A phenylalanine on the target's first strand is the landmark of this site, an aromatic ring around which a binder can gather side chains. The target is a LytTr DNA-binding domain-containing protein from Actinomycetes, and its partner here is a 68-residue minibinder.

Target sequence: MTRFVQRSEVRHVEACGDYVRLHLASGSCLLRAPLSSLEEQWQDAGFVRVHRRYLVATGHIEELLADSGRLSVRVAGTVLPVSRRSSRRLRELMLPASGLPRGGRAAHG

Starting binder: MESKEEYYERIAKEIMEAYKNGDKEKFEKLRKEFGANFYVDKENGKKVYEVAIFAPKDGEIAIIKFEQ

The predicted pose of the binder on its target:
């Protein structure tokens, strides 16, 4: 049996023991792989690790939520926690670009 | 001409066969070359082989399962 999963339909990836769950527009799909494997394979495809259990497609992030010093991200209607380790990187990625490129990274979401 | 589905099924079969034949060198070479994840599950004495191939140009994951 052969199944294709479009990377563009993946909104976030959740670690579930020995599996990852790919959260799609149409539902979910289980895949036996470590989360780090997808993080590595998709590092140039707009996916960012936000938590030990979550990898997120930045193009599907709707907003960042800050409450009492805790950061969360809303991805296609789902709110996911952001680890303290990931918070700085994610804020830098999601800050609006002020115009011209400057050799640094433009935040985009 | 080979379809995209036929292509990935052929690659997945080569990976599975290398594993089944105990050819560790070929198995690891193919897995690395195609960026594939490989898993063997046991269900009621049957083996199920799962091959997931990350297709960078197509932006897809091809997931191929073989039952024994």
């Amino acid at each position: 049996m052969t199944r294709f999963v479009q990377r563009s339909e993946v909104r976030h990836v959740e670690a579930c023991g020995d599996y990852v769950r790919l959260h799609l527009a149409s539902g979910s799909c289980l895949l036996r792989a470590p989360l780090s494997s997808l993080e590595e394979q998709w590092q140039d495809a707009g996916f960012v690790r936000v938590h030990r259990r979550y990898l997120v497609a930045t193009g599907h992030i709707e907003e960042l939520l800050a409450d009492s010093g805790r950061l969360s991200v809303r991805v296609a209607g789902t709110v996911l926690p952001v680890s303290r380790r990931s918070s700085r990187r994610l804020r830098e990625l999601m800050l609006p670009a002020s115009g011209l490129p400057r050799g640094g990274r433009a935040a985009h979401g | 001409m080979e379809s995209k589905e036929e292509y990935y099924e052929r690659i997945a079969k080569e990976i599975m066969e290398a594993y089944k034949n105990g050819d560790k060198e070929k198995f690891e070479k193919l897995r690395k070359e195609f960026g594939a994840n490989f898993y063997v599950d046991k269900e009621n004495g049957k083996k199920v082989y799962e091959v997931a191939i990350f297709a960078p140009k197509d932006g897809e994951i091809a997931i191929i399962k073989f039952e024994q």

Every structure and outcome below is a computed prediction about the interface, with no experiment behind it.

At the start, the binder's third strand pairs with the target's first: binder G59, I61, I63 and K65 make backbone hydrogen bonds to target R7, V5, R3 and M1, respectively. The landmark, target F4, lies against binder A62 and against K4, E5 and Y8 of the binder's first helix. Each step mutates the current lead, the best binder so far, and is judged against it.

What happens with E5K in the first helix, G35S in a loop and E60L in the third strand?

Prediction: The variant comes out ahead. L60 gives up the glutamate's hydrogen bond to target Q6 but still rests on that residue and now reaches F4. K5 shifts from target F4 to T2, while position 35 only grazes target Q41, as before. Apolar cover for the ring plausibly helps, though no single mutation can take the credit. All three carry forward.

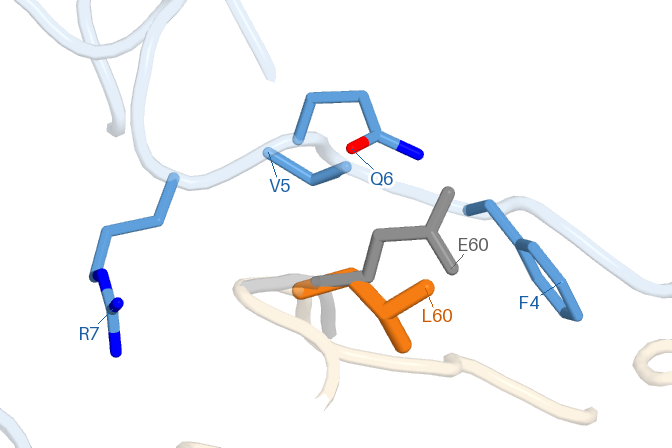
E60L beside target F4, V5, Q6 and R7, with the old side chain gray, the new one orange and target residues blue. Only one of the repeated predictions is pictured each time, with dashes for its possible hydrogen bonds; the text goes by what most predictions agree on, which may be fewer bonds.

How does the third strand take G59I, I64M and K65L together?

Prediction: This design scores far below the current lead and is dropped. Before, G59 and K65 bond to the backbone of target R7 and M1, and I64 lies against target T2. The variant cannot be placed reliably on the target, so there are no new contacts to show which mutation is responsible.

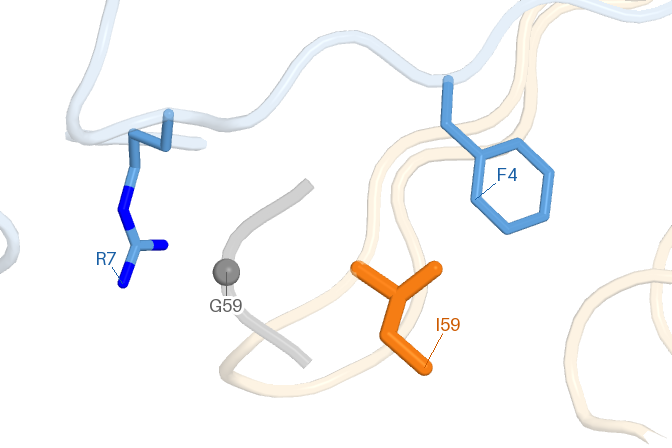
G59I near target F4 and R7, with the variant laid onto the earlier design's pose.

Suppose aromatic rings enter the helix and the third strand, as K5F, I61Y and I63W?

Prediction: Predicted affinity is far lower, and the current lead stands. In the lead, K5 touches target T2, while I61 and I63 pair with the target strand and rest on W42 and L31. No dependable binding arrangement emerges for the variant. The rings may be too bulky for the spaces the isoleucines fill, but their effects cannot be separated here.

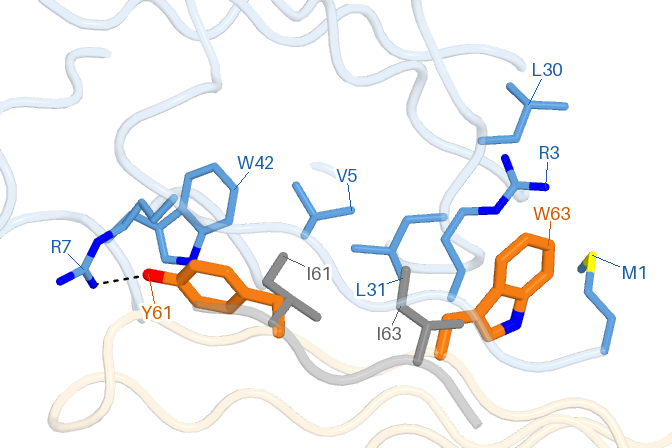
I61Y and I63W among target M1, R3, V5, R7, L30, L31 and W42.

What do N37S and D41P do in the binder's first strand?

Prediction: The pair is inferior by the score and is not kept. P41 cannot form the aspartate's salt bridge with target R32, and the new serine skims only target R32 and A33, where asparagine also brushes P34 and S37. Binder K4 leaves target F4 as well. The lost charge pairing could matter, as could proline's poor fit in a strand.

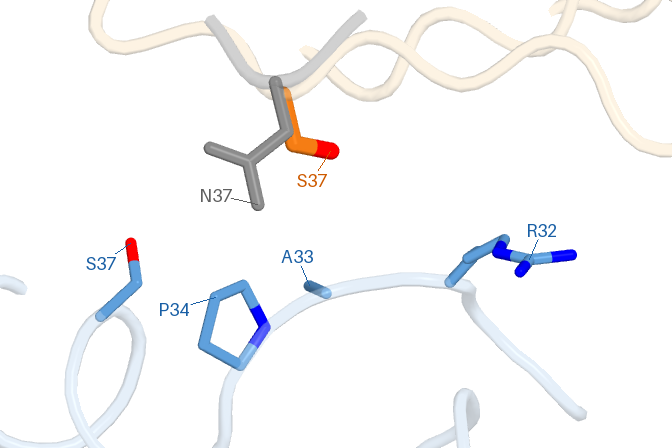
N37S beside target R32, A33, P34 and S37.

And what of K42E in the first strand, with P56A in a loop?

Prediction: This variant scores above the current lead and replaces it, so both mutations stay. Position 42 has no lasting contact with the target in either form. P56 brushes target R7 and Q41, and A56 brushes only R7. These contacts do not explain the gain.

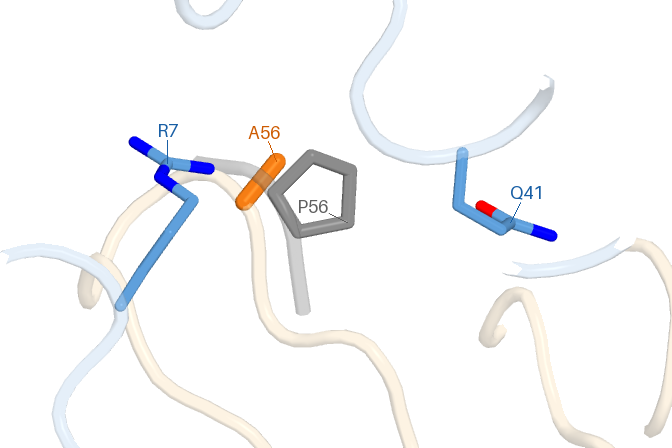
P56A near target R7 and Q41.

What follows from I61F alone, in the third strand?

Prediction: The design comes out far behind, and isoleucine stays. F61 retains the backbone bond to target V5 and the contact with W42, and adds packing against V5, L22 and L31. Elsewhere, binder K5, E50 and A56 gain contacts with target F4, L31 and R7, respectively, while binder K4 and L60 come off F4. The larger ring may wedge into this hydrophobic patch and shift its neighbours; touching more of the target need not mean fitting it better.

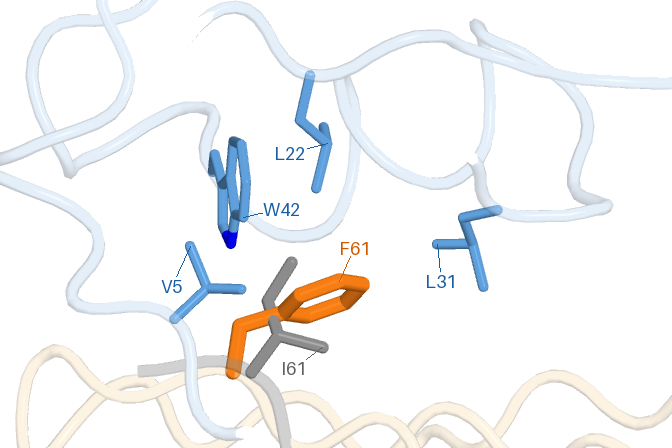
I61F among target V5, L22, L31 and W42.

Farther along the same strand, how does K65W fare?

Prediction: It is about level with the current lead, which keeps its lysine. Tryptophan preserves the backbone bond and packing with target M1 and also leans on R3. The added contact brings no evident benefit, suggesting that the backbone matters more here than the side chain.

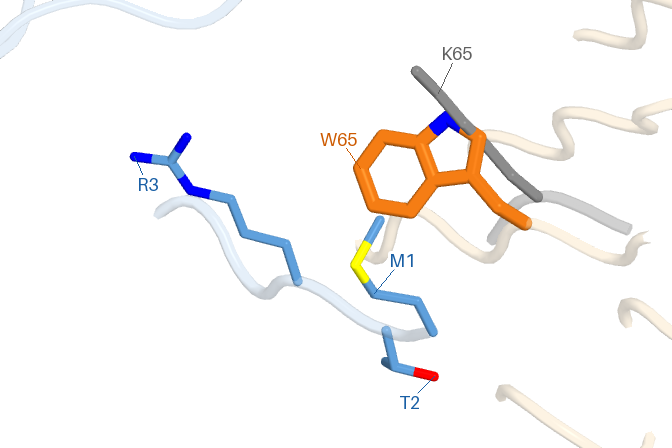
K65W beside target M1, T2 and R3.

What if F54M in the second strand accompanies I63W in the third?

Prediction: By the score, the result is far inferior, and neither mutation is retained. F54 spans target L38, Q41 and W42, whereas methionine reaches only L38. W63 keeps its backbone bond to target R3 and its contact with L31, and now also lies along R3. Around target F4, binder K4 and Y8 give way to K5 and E9. Thinner cover of the target helix and crowding at the strand are both plausible causes.

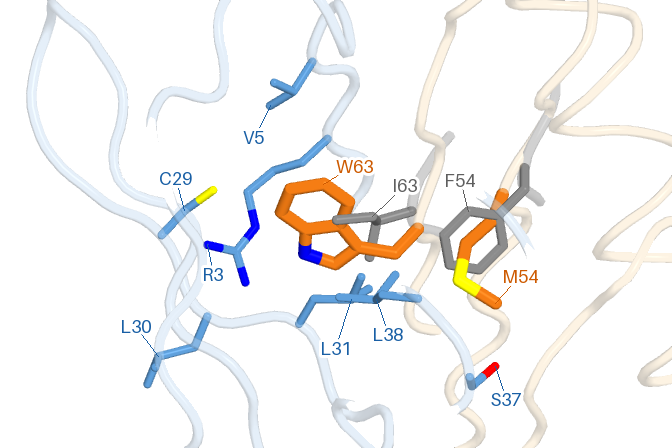
I63W and F54M with target R3, V5, C29, L30, L31, S37 and L38.

How do two polar replacements, F54T and G59Q, compare?

Prediction: They come out behind, leaving the current lead in place. T54 touches target L31, L38 and W42 and forms hydrogen bonds with Q41 and W42. Q59 keeps the backbone bond to target R7 and adds side-chain contact. However, binder K4 loses target F4, and binder N37 loses a hydrogen bond to the backbone of target R32. The new polar contacts may not repay the cost of shedding water and rearranging the interface.

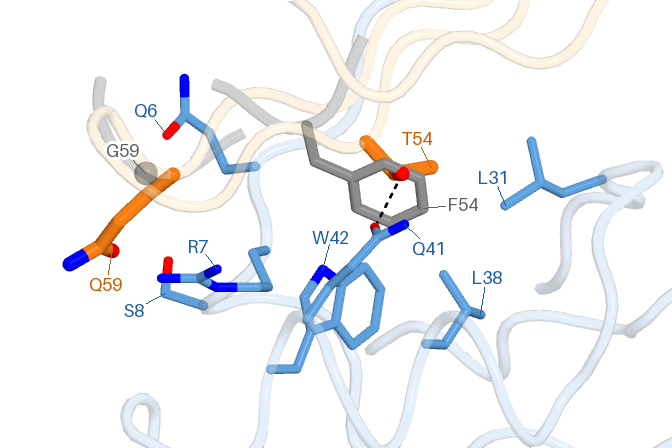
F54T and G59Q with target Q6, R7, S8, L31, L38, Q41 and W42.

What comes of K65R and F66Y in the third strand?

Prediction: Predicted affinity is essentially unchanged, and the pair is not adopted. R65 holds the backbone bond to target M1, trading the packing there for a hydrogen bond to the backbone of target L30. Position 66 makes no persistent target contact with either ring. Again, position 65 seems tolerant while the strands stay paired.

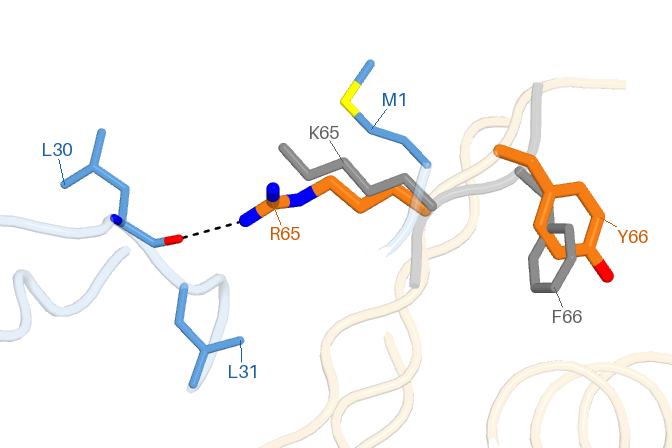
K65R and F66Y near target M1, L30 and L31.

What does E50P do in the second strand?

Prediction: It scores far below the current lead, so glutamate remains. E50 lies against target R32 and hydrogen-bonds to its backbone; with proline, the binder has no trustworthy placement. Proline removes the carboxylate and also lacks the backbone NH used in sheet pairing, so the damage may extend to the binder's own fold.

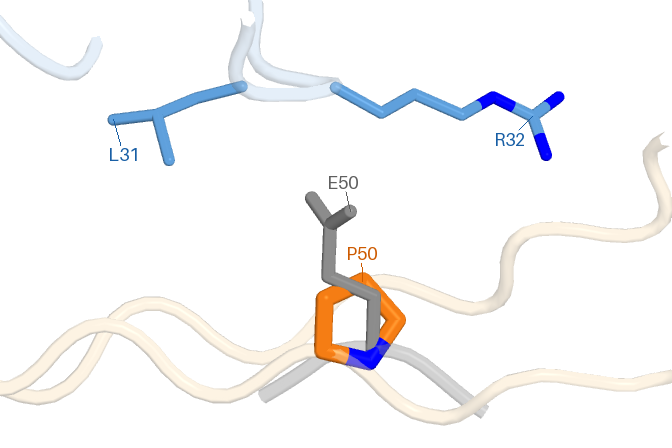
E50P beside target L31 and R32.

Back in the third strand, where does L60Y land?

Prediction: Tyrosine comes out behind leucine and is set aside. Both sit against target F4 and Q6, and binder K5 even gains contact with F4, so the contacts alone do not account for the drop. One possibility is that the polar hydroxyl is poorly accommodated here.

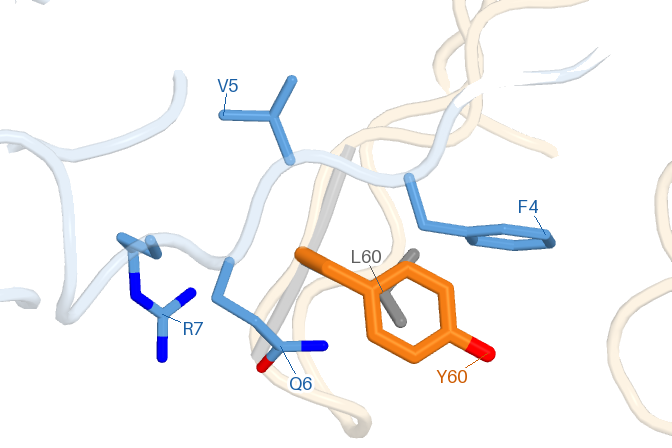
L60Y beside target F4, V5, Q6 and R7.

What does G59I do when it is the only mutation?

Prediction: Predicted affinity is much lower, and glycine is kept. The backbone bond to target R7 survives, but binder N37 loses its bond to the backbone of target R32. Glycine, at the start of the third strand, may allow a backbone shape or close approach that larger residues resist. This mutation alone could account for much of the loss in the second step.

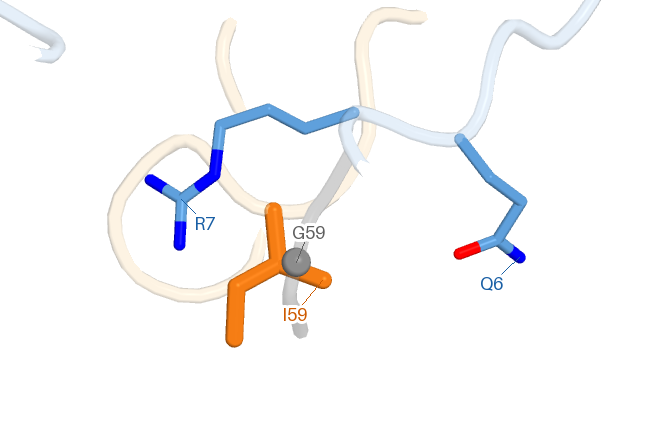
G59I beside target Q6 and R7.

How does L60F compare with the current lead?

Prediction: It is superior by the score and becomes the current lead. F60 rests on target F4 and Q6, just as leucine does. Binder A56 gains a backbone hydrogen bond to target R7, while binder F54 loses touch with target W42. A plain aromatic ring plausibly suits the neighbouring target phenylalanine, offering a broader face than leucine without tyrosine's hydroxyl.

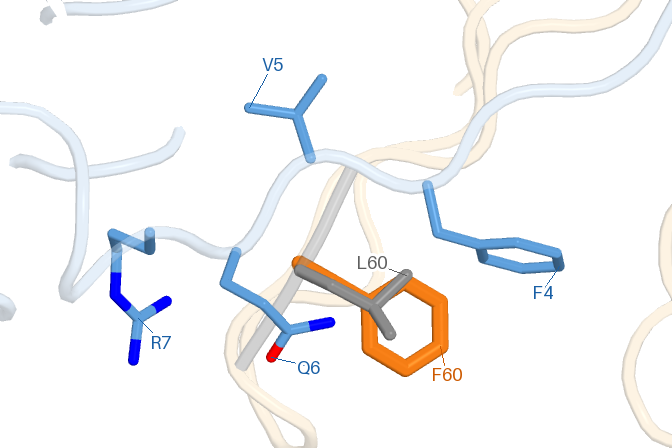
L60F beside target F4, V5, Q6 and R7.

What about G59L, at the start of the third strand?

Prediction: The variant falls far behind and is discarded. L59 keeps the backbone bond to target R7, and binder F54 regains target W42, so no lost contact explains the result. Unlike isoleucine, leucine does not branch next to the backbone, which suggests that the trouble lies in added bulk or in the loss of glycine's flexibility.

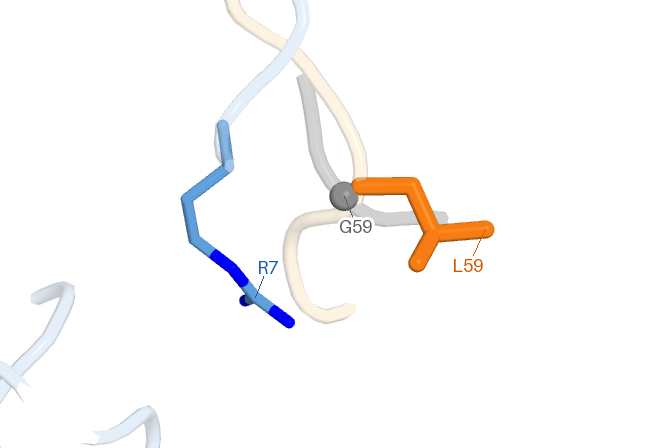
G59L beside target R7.

Suppose Y39F and E42D in the first strand are combined with G59F?

Prediction: The combination is far inferior by the score, and none of it carries forward. F39 still lies against target R32 but lacks the hydroxyl that bonds to it, and position 42 still has no stable target contact. F59 keeps the backbone bond to target R7 and packs against it, while binder A56 loses its bond there. Binder E50 trades its bond to the backbone of target R32 for a salt bridge. Replacing glycine could be enough to explain the loss, so Y39F cannot be judged separately.

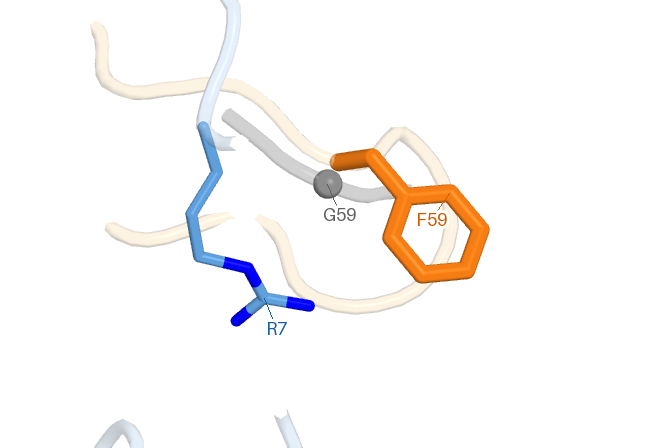
G59F beside target R7.

What results from E9T in the helix, E50I in the second strand and F60L in the third?

Prediction: The design scores far below the current lead, which stays. T9 loses the glutamate's hydrogen bond and packing with target T2 and only grazes F4. I50 lets go of target R32, and L60 touches target F4 but not Q6. Binder K4 and Y8 also leave F4. Leucine has already ranked below phenylalanine at position 60, and the lost polar contacts probably add to the cost.

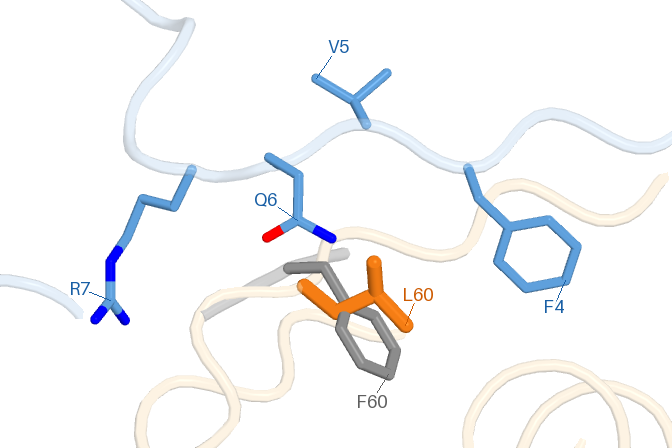
F60L beside target F4, V5, Q6 and R7.

The best design overall is the one produced by the L60F step, carrying E5K, G35S, K42E, P56A and E60F relative to the start. It comes out far ahead of the starting binder in the prediction, and its interface is modelled with confidence.

Final binder: MESKKEYYERIAKEIMEAYKNGDKEKFEKLRKEFSANFYVDEENGKKVYEVAIFAAKDGFIAIIKFEQ

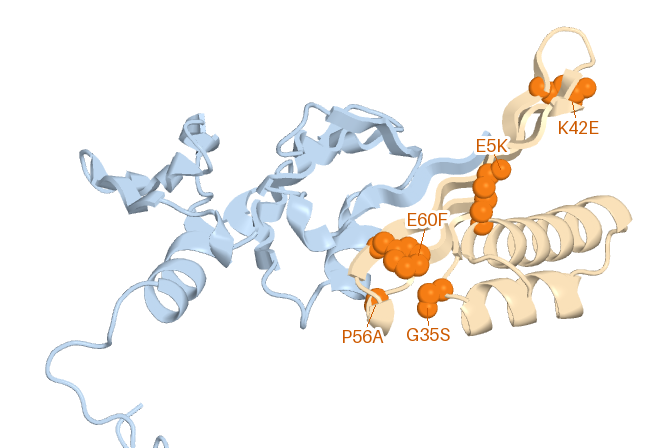
The whole final complex, with the target pale blue, the binder pale orange and the side chains that differ from the start as orange spheres.

So what does this target want from a binder? The predictions favor a strand paired with the target's first strand through binder positions 59, 61, 63 and 65. They favor glycine at 59 and isoleucine at 61, against target W42. Isoleucine also serves at 63, against target L31, although its replacement is tested only alongside other mutations. Position 65 accepts lysine, arginine or tryptophan about equally.

Around target F4, the predictions favor apolar cover, with phenylalanine at binder position 60 joining K4, K5, Y8 and A62. The best design also keeps binder F54 against target L38 and Q41, a hydrogen bond from binder E9 to target T2, and hydrogen bonds from binder N37, Y39 and E50 to target R32, though the evidence for these comes mostly from combined mutations. The changes to avoid, by these predictions, are a bulky residue at 59, an aromatic ring at 61 and perhaps 63, tyrosine at 60 and proline at 50.